Interviewer: The target is a bacterial NADPH-dependent 7-cyano-7-deazaguanine reductase.

Target sequence: MQTSDLTLLGHSENRLPKSPDEAKLETFPNCRPGRKFWITLDCPEFSSLCPVTGQPDTAHIVIRYVPGERCVETKSLKFYMASYRNLPAFNEEIVNRVLDDLVAAMDPVEITVSGKFGARGGIQLTCEASHPEA

Starting minibinder: GESVLTYDQQFEILDAAWDYLARRYPSGVNPEERHRRQNLFMDRMYEVLDNGEDWTPEDFIEWLEQQ

In silico complex, binder last:
Amino acid sequence: MQTSDLTLLGHSENRLPKSPDEAKLETFPNCRPGRKFWITLDCPEFSSLCPVTGQPDTAHIVIRYVPGERCVETKSLKFYMASYRNLPAFNEEIVNRVLDDLVAAMDPVEITVSGKFGARGGIQLTCEASHPEA
Amino acid sequence: GESVLTYDQQFEILDAAWDYLARRYPSGVNPEERHRRQNLFMDRMYEVLDNGEDWTPEDFIEWLEQQ
Repeated sequence: MQTSDLTLLGHSENRLPKSPDEAKLETFPNCRPGRKFWITLDCPEFSSLCPVTGQPDTAHIVIRYVPGERCVETKSLKFYMASYRNLPAFNEEIVNRVLDDLVAAMDPVEITVSGKFGARGGIQLTCEASHPEA
Repeated sequence: GESVLTYDQQFEILDAAWDYLARRYPSGVNPEERHRRQNLFMDRMYEVLDNGEDWTPEDFIEWLEQQ
């Protein structure tokens, strides 16, 4: 692999993306592409910014999917998820964006992304999106 | 400056910091402070990367504890 292309896209010196627009979700081949099985990726330390108040929002994001030809690589996922910390976005937008980005990256047979966002005023938001749509 | 930290080193640092913060601030325990410290870590990490510094996961944990 030519290191110049990798360096330009992700900077070999700086792989920590500042926003999800800069992040690259990496994938690797599924070892059993004809087998239906579920992978759960638990991301308990997600954070972003409320677009109205600018205050930090925290969430527990859970990804459940049946891989097709490829699985998402978890190191890149960690960088991708951490890249949201300064992104002002509604919680519902985040769940849908994570879903769309994962579908684009690995083309899973089935995937659900759910987010359990921190409670404020006694109300806790849970949002879920799936592909294909139920 | 350009960073001396590799992709795998950056992952190890991020993973260690998140694990440390999850242990210090478990789910449901002071989530605003956990988030604030995640931001402190990220800002410091960008400085380390930009300045070409060579920090270990232990260096970051030690730094976080002092904040």

Every structure and binding outcome here is predicted rather than measured.

The first candidate is T6Y, at a binder loop threonine with no steady target contact. What happens?

Designer: It is a poorer predicted binder. It cannot be placed reliably on the target, so contacts offer no explanation, though the ring may be too bulky here.

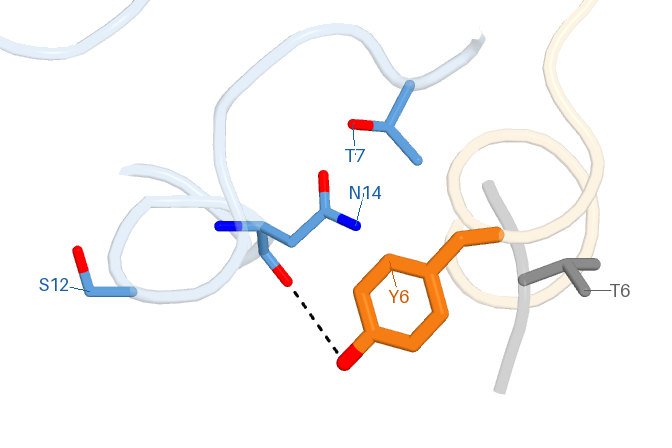
T6Y, with the old side chain gray, the new one orange, and target residues Thr7, Ser12 and Asn14 blue. Here and below, any dashes link polar atoms that lie close in one sampled model; some don't hold up in repeat predictions, and the text doesn't count them.

Interviewer: Next come Q38E and D50E, in the binder's second helix. Gln38 hydrogen-bonds to target Ser47, while Asp50 has no regular partner.

Designer: Predicted binding is essentially unchanged, so the starting design remains the incumbent. Glu38 forms a salt bridge with target Arg85, perhaps trading one polar contact for another. Glu50 stays free.

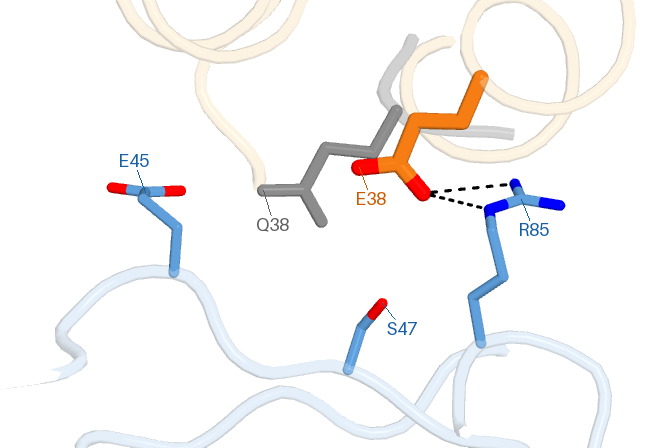
Q38E with target Glu45, Ser47 and Arg85.

Interviewer: What about A22K? This alanine in the binder's first helix just grazes target Glu45.

Designer: Predicted binding is reduced, and no dependable complex emerges. Lysine could in principle pair with that glutamate, but its long side chain may not fit.

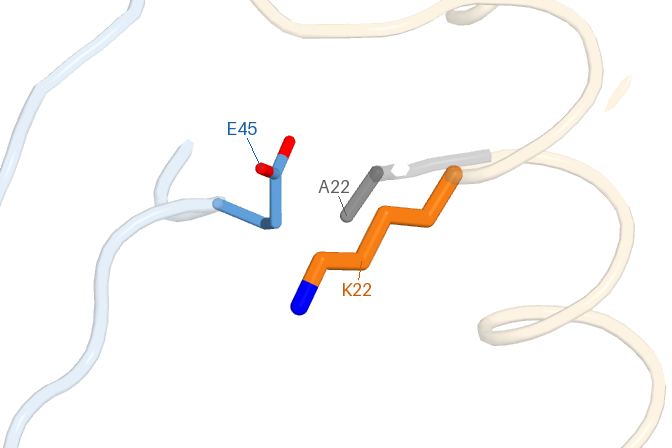
A22K with target Glu45.

Interviewer: Y7R replaces a first-helix tyrosine that hydrogen-bonds to the target's Glu73 and Ser76 backbone, and rests against its Lys75 and Phe79.

Designer: Predicted binding stays about level. Arg7 forms salt bridges with target Glu26 and Glu73 and still meets Phe79, which may offset losing the ring. Elsewhere, binder Glu32 reaches target Pro56, while binder Gln10 loses its hydrogen bond to the backbone of target Leu16.

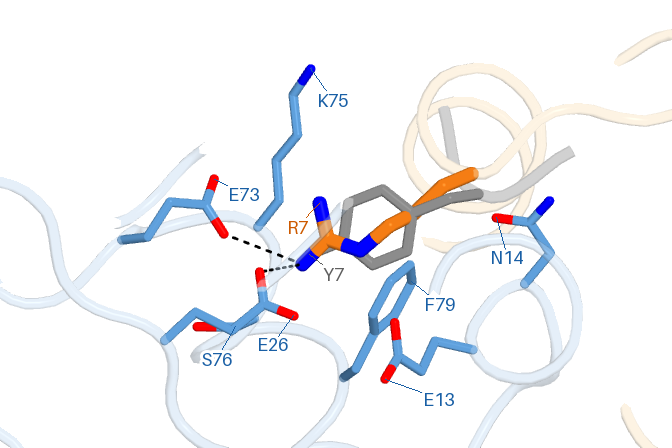
Y7R with target residues including Glu26, Glu73, Lys75 and Phe79.

Interviewer: And M42R? This second-helix methionine lies against target Leu16 and Arg85.

Designer: That candidate is a far poorer predicted binder, with no trustworthy placement. Methionine suits a leucine and the hydrocarbon stem of an arginine. The replacement probably puts positive charge against both a nonpolar surface and another positive charge.

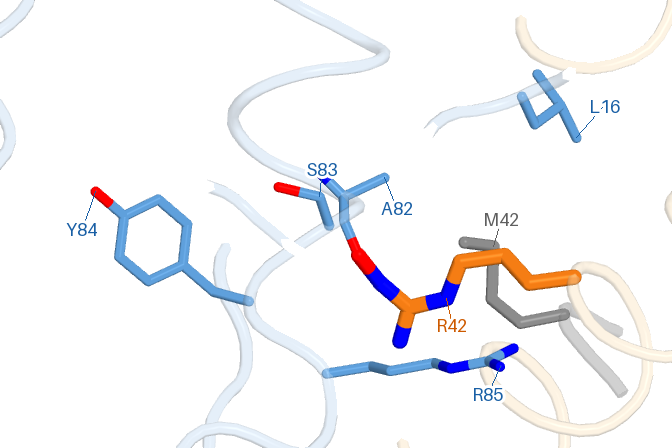
M42R with target residues including Leu16, Ala82 and Arg85.

Interviewer: Y7N returns to the binder tyrosine that contacts target Glu73, Lys75, Ser76 and Phe79.

Designer: Predicted binding is reduced. Asn7 only brushes target Gly10, Asn14 and Phe79. Binder Glu32 and Gln10 change contacts just as they do with Y7R, so the likelier cause is that asparagine lacks the reach of tyrosine or arginine.

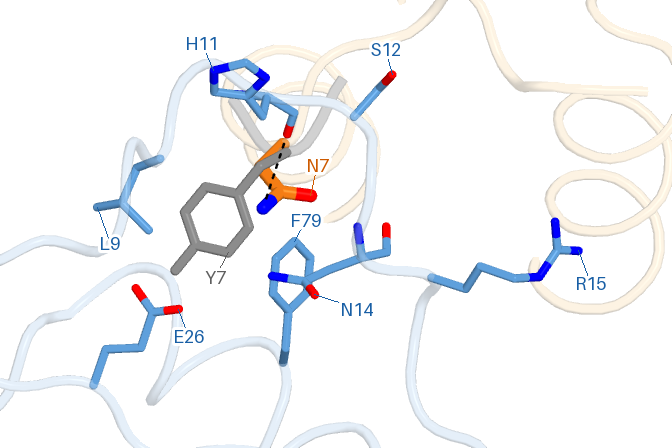
Y7N with target residues including Asn14, Glu26 and Phe79.

Interviewer: How does Q38Y fare, replacing the glutamine that hydrogen-bonds to target Ser47?

Designer: It is a comparable predicted binder. Tyr38 leans on target Arg85 instead. With glutamine, glutamate and tyrosine faring alike, this position seems tolerant.

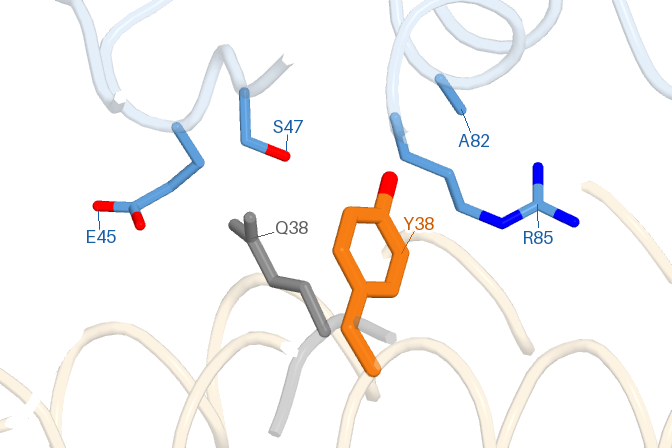
Q38Y with target Glu45, Ser47, Ala82 and Arg85.

Interviewer: E2K reverses a charge in the binder's opening loop, where Glu2 has no lasting target contact.

Designer: Predicted binding is unchanged. Lys2 finds no partner either, which is probably why the charge matters little.

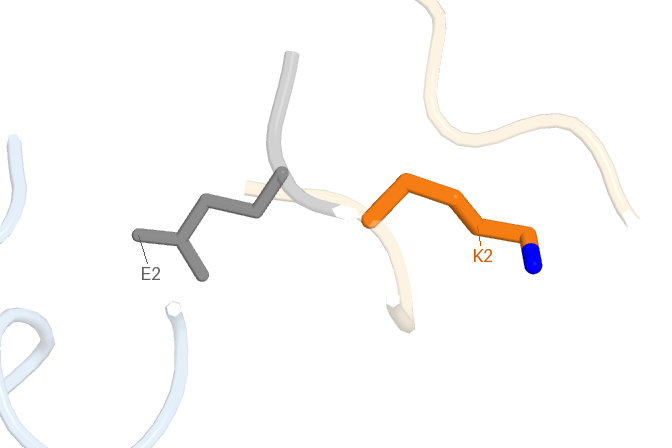
E2K, with the old binder overlaid on the new pose and no target residue near enough to draw.

Interviewer: Q10Y changes a first-helix glutamine that hydrogen-bonds to the target backbone at Arg15 and Leu16, and touches Arg15 and Phe79.

Designer: The result is a poorer predicted binder whose position on the target is uncertain. Glutamine's slim amide can both donate and accept backbone hydrogen bonds, and a rigid ring probably cannot match that geometry.

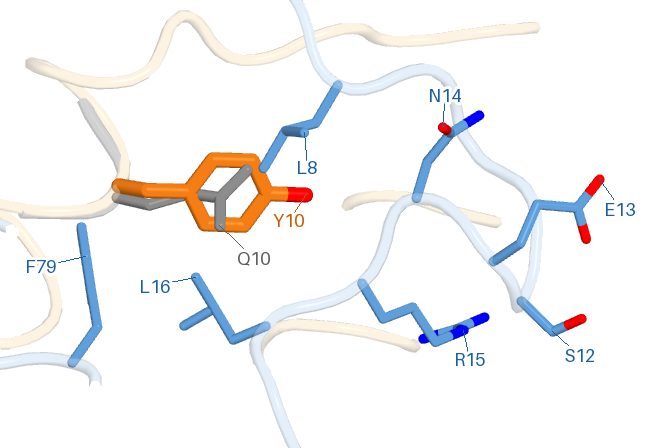
Q10Y with target residues including Arg15, Leu16 and Phe79.

Interviewer: What does L5F do, at a binder loop leucine that doesn't consistently meet the target?

Designer: It leaves predicted binding much the same. Phe5 also stays unengaged, so its extra surface seems to go unused. Binder Glu32 picks up target Pro56, while binder Tyr46 slips off target Leu16.

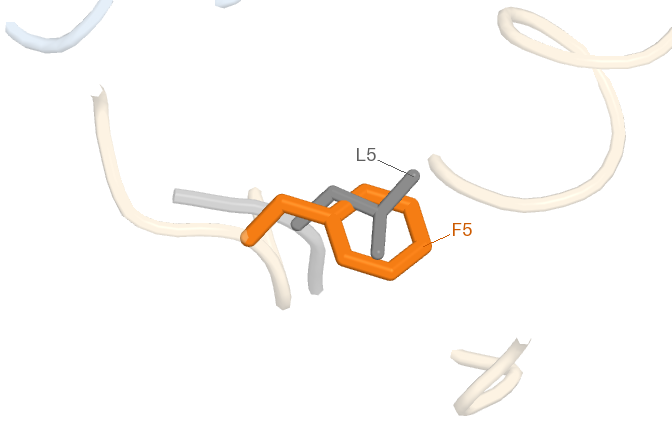
L5F, with no target residue near enough to draw.

Interviewer: Q9E and A22S come together in the first helix. Binder Gln9 has no stable partner, and Ala22 lightly touches target Glu45.

Designer: Predicted binding is unchanged. Glu9 stays free and Ser22 hydrogen-bonds to target Glu45. A small side chain seems acceptable at 22, but a new hydrogen bond may merely replace one with water.

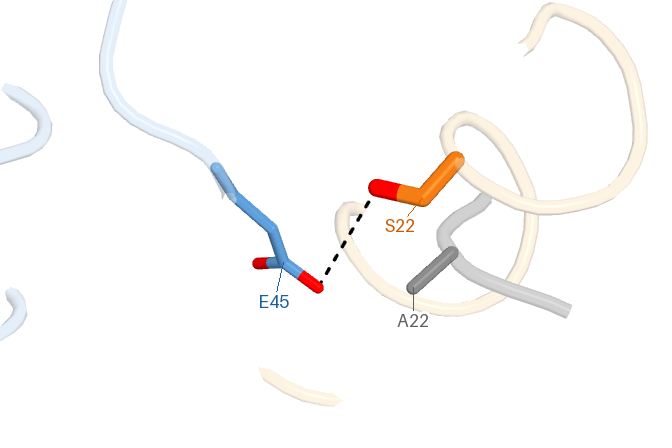
A22S with target Glu45.

Interviewer: Then E2R, again at the binder's unengaged Glu2?

Designer: It is an equivalent predicted binder, and Arg2 makes no sustained contact with the target.

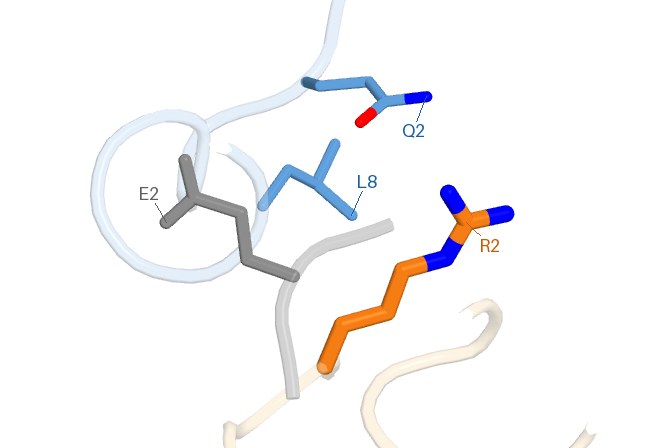
E2R, with the old binder overlaid on the new pose, and target Gln2 and Leu8.

Interviewer: Now F11V with D15G, in the first helix. Binder Phe11 nestles among target Lys75, Lys78 and Phe79, and binder Asp15 forms a salt bridge with that Lys78.

Designer: Predicted binding is reduced, and the complex is too uncertain to read. Valine offers less surface, while glycine removes the charge and tends to destabilize helices. Either or both could be responsible.

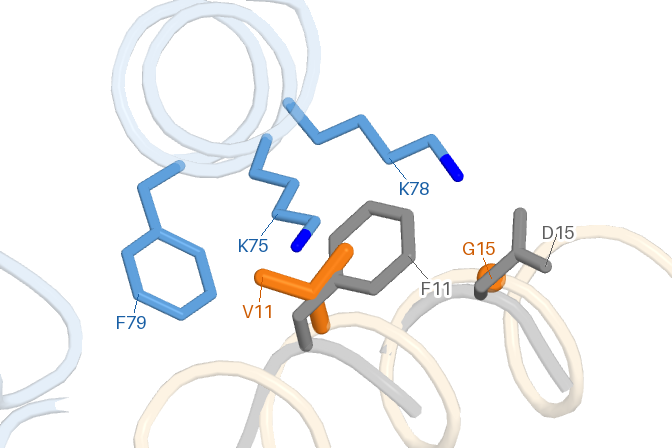
F11V and D15G with target Lys75, Lys78 and Phe79.

Interviewer: What about E2P, putting proline in place of that free loop glutamate?

Designer: Predicted binding holds steady. Pro2 also stays out of the interface, so this position appears indifferent even to a constrained backbone. The incumbent is still the starting design.

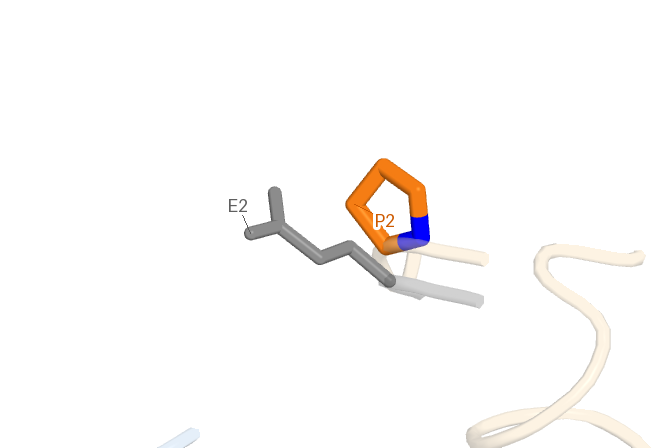
E2P, with the old binder overlaid on the new pose and no target residue near enough to draw.

Interviewer: F11Y adds a hydroxyl to the binder ring lying against target Lys75, Lys78 and Phe79.

Designer: This is a better predicted binder and becomes the incumbent. Tyr11 keeps the same neighbors. Binder Glu32 gains target Pro56 and binder Gln10 loses its bond to target Leu16, but those shifts also occur without improvement. The contacts don't settle the reason, though a ring with a polar tip may suit the flanking lysines.

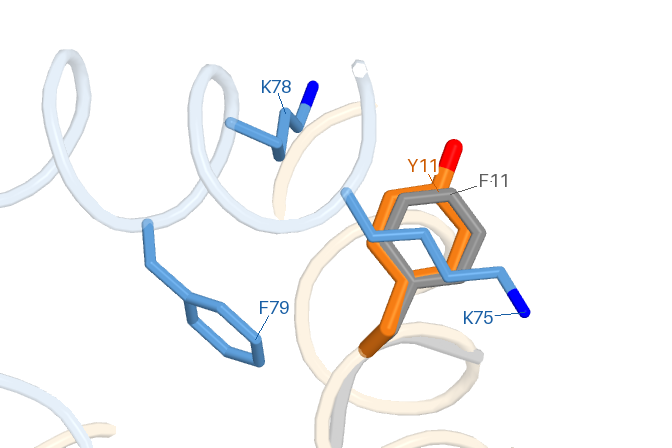
F11Y with target Lys75, Lys78 and Phe79.

Interviewer: On that background come L14F and D50E. In the incumbent, first-helix Leu14 touches target Leu16, Lys78, Phe79 and Ala82, and binder Asp50 now has a salt bridge to target Arg15.

Designer: Predicted binding is improved, and both replacements carry forward. Phe14 meets the same residues, while Glu50 has no steady partner. Binder Gln10 loses contact with target Phe79, and binder Gln38 its bond to target Ser47. The ring may fill this largely nonpolar patch better, but this candidate cannot separate the two replacements.

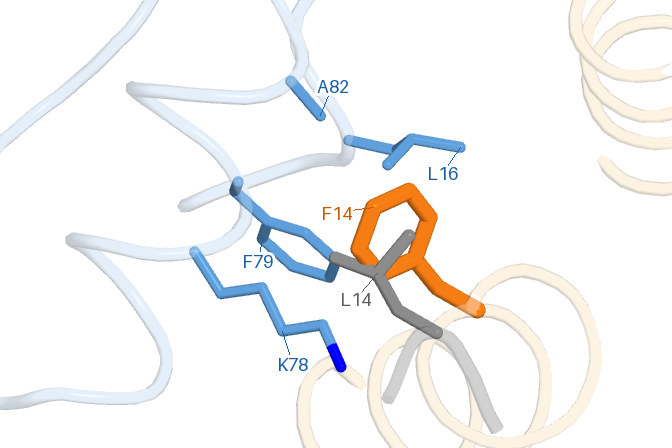
L14F with target Leu16, Lys78, Phe79 and Ala82.

Interviewer: S27L is in the loop after the binder's first helix, where serine touches target Thr58.

Designer: It gives a better predicted binder, the new incumbent. Leu27 spreads across target Glu45, Ser47 and Thr58. Binder Pro31 also reaches that threonine, and binder Gln38 regains its bond to target Ser47. The larger side chain probably helps the loop settle against the target's strands.

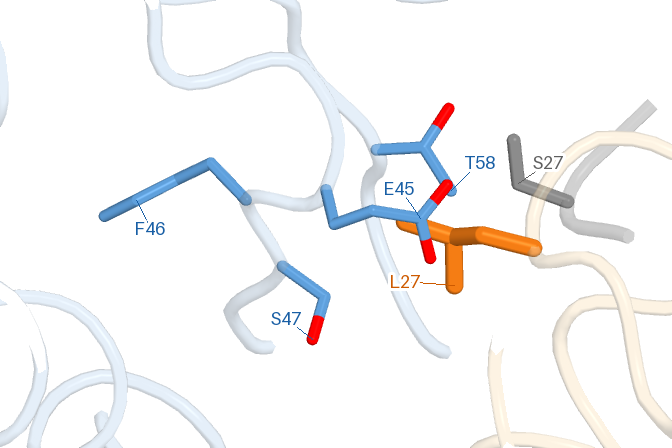
S27L with target Glu45, Phe46, Ser47 and Thr58.

Interviewer: F14L restores leucine where the binder's phenylalanine contacts target Leu16, Lys78, Phe79 and Ala82.

Designer: Predicted binding is reduced, so Phe14 stays. Leu14 reaches only target Lys78 and Phe79. Binder Gln10 and Trp18 gain some packing, but binder Tyr11 loses a hydrogen bond to target Lys78, and binder Leu27 loses target Glu45 and Ser47. This isolates position 14 and supports the idea that the larger ring fits better.

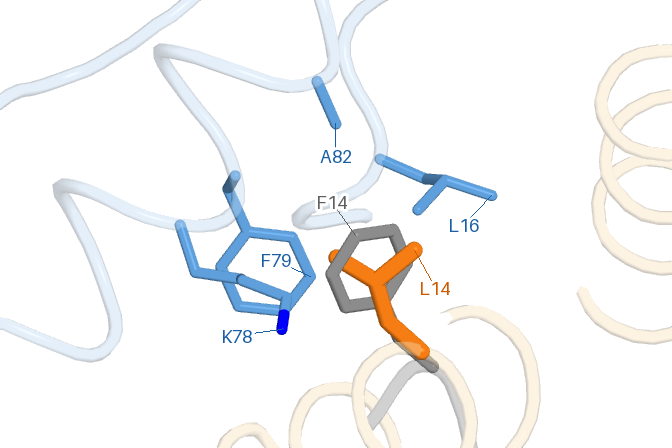
F14L with target Leu16, Lys78, Phe79 and Ala82.

Interviewer: And Y7R with M45L? In the incumbent, Tyr7 rests on target Phe79, and second-helix Met45 on target Leu16.

Designer: Predicted binding is greatly reduced. Arg7 forms salt bridges with target Glu26 and Glu73, and Leu45 still touches target Leu16, but binder Tyr46 loses a hydrogen bond to target Arg85. Y7R alone is neutral in the starting design, where it keeps the Phe79 contact missing here. The cause could be M45L, the changed background or the combination.

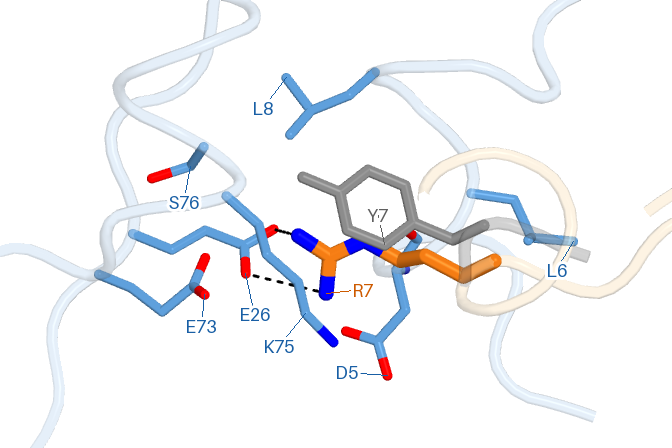
Y7R with target residues including Glu26, Glu73, Lys75 and Ser76.

Interviewer: Which design is best overall?

Designer: The one carrying F11Y, L14F, S27L and D50E. It is a far better predicted binder than the start, with a confidently modelled interface.

Its sequence: GESVLTYDQQYEIFDAAWDYLARRYPLGVNPEERHRRQNLFMDRMYEVLENGEDWTPEDFIEWLEQQ

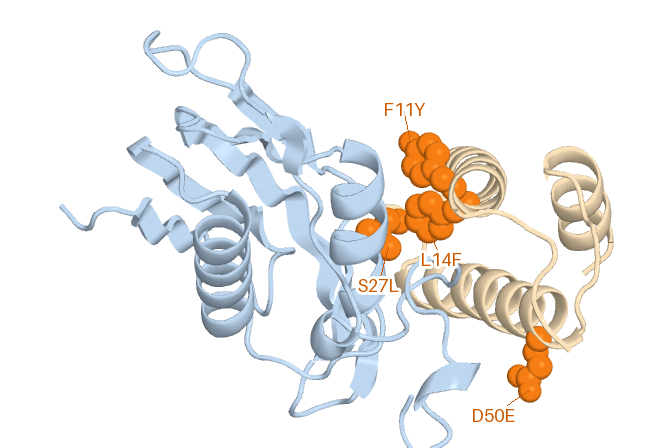
The whole final complex, with the target pale blue, the binder pale orange and side chains that differ from the start as orange spheres.

Interviewer: So what does this target want from a binder?

Designer: The predictions favor aromatic side chains on the first helix, facing the target helix that carries Lys75, Lys78, Phe79 and Ala82. Tyrosine is preferred at binder position 11 and phenylalanine at 14, flanked by Tyr7 and Trp18. Binder Asp8 and Asp15 pair with the target's lysines, and binder Gln10 bonds to the backbone of target Arg15.

They also favor leucine at binder position 27, covering target Glu45, Ser47 and Thr58. On the second helix, Met42, Met45 and Tyr46 give target Leu16 nonpolar neighbors, while binder Arg34, His35 and Asn39 supply polar contacts to the target's Glu45, Arg85 and Asn86. Binder positions 2, 5, 9 and 38 tolerate the replacements tried, and Glu50 has no demonstrated benefit of its own.

The predictions disfavor arginine at 42 and the pairing of Y7R with M45L most strongly. They also go against tyrosine at 6 or 10, asparagine at 7, lysine at 22, and shrinking 11 and 15 together. No candidate that adds a salt bridge improves predicted binding. The gains come with somewhat larger side chains at positions already touching the target.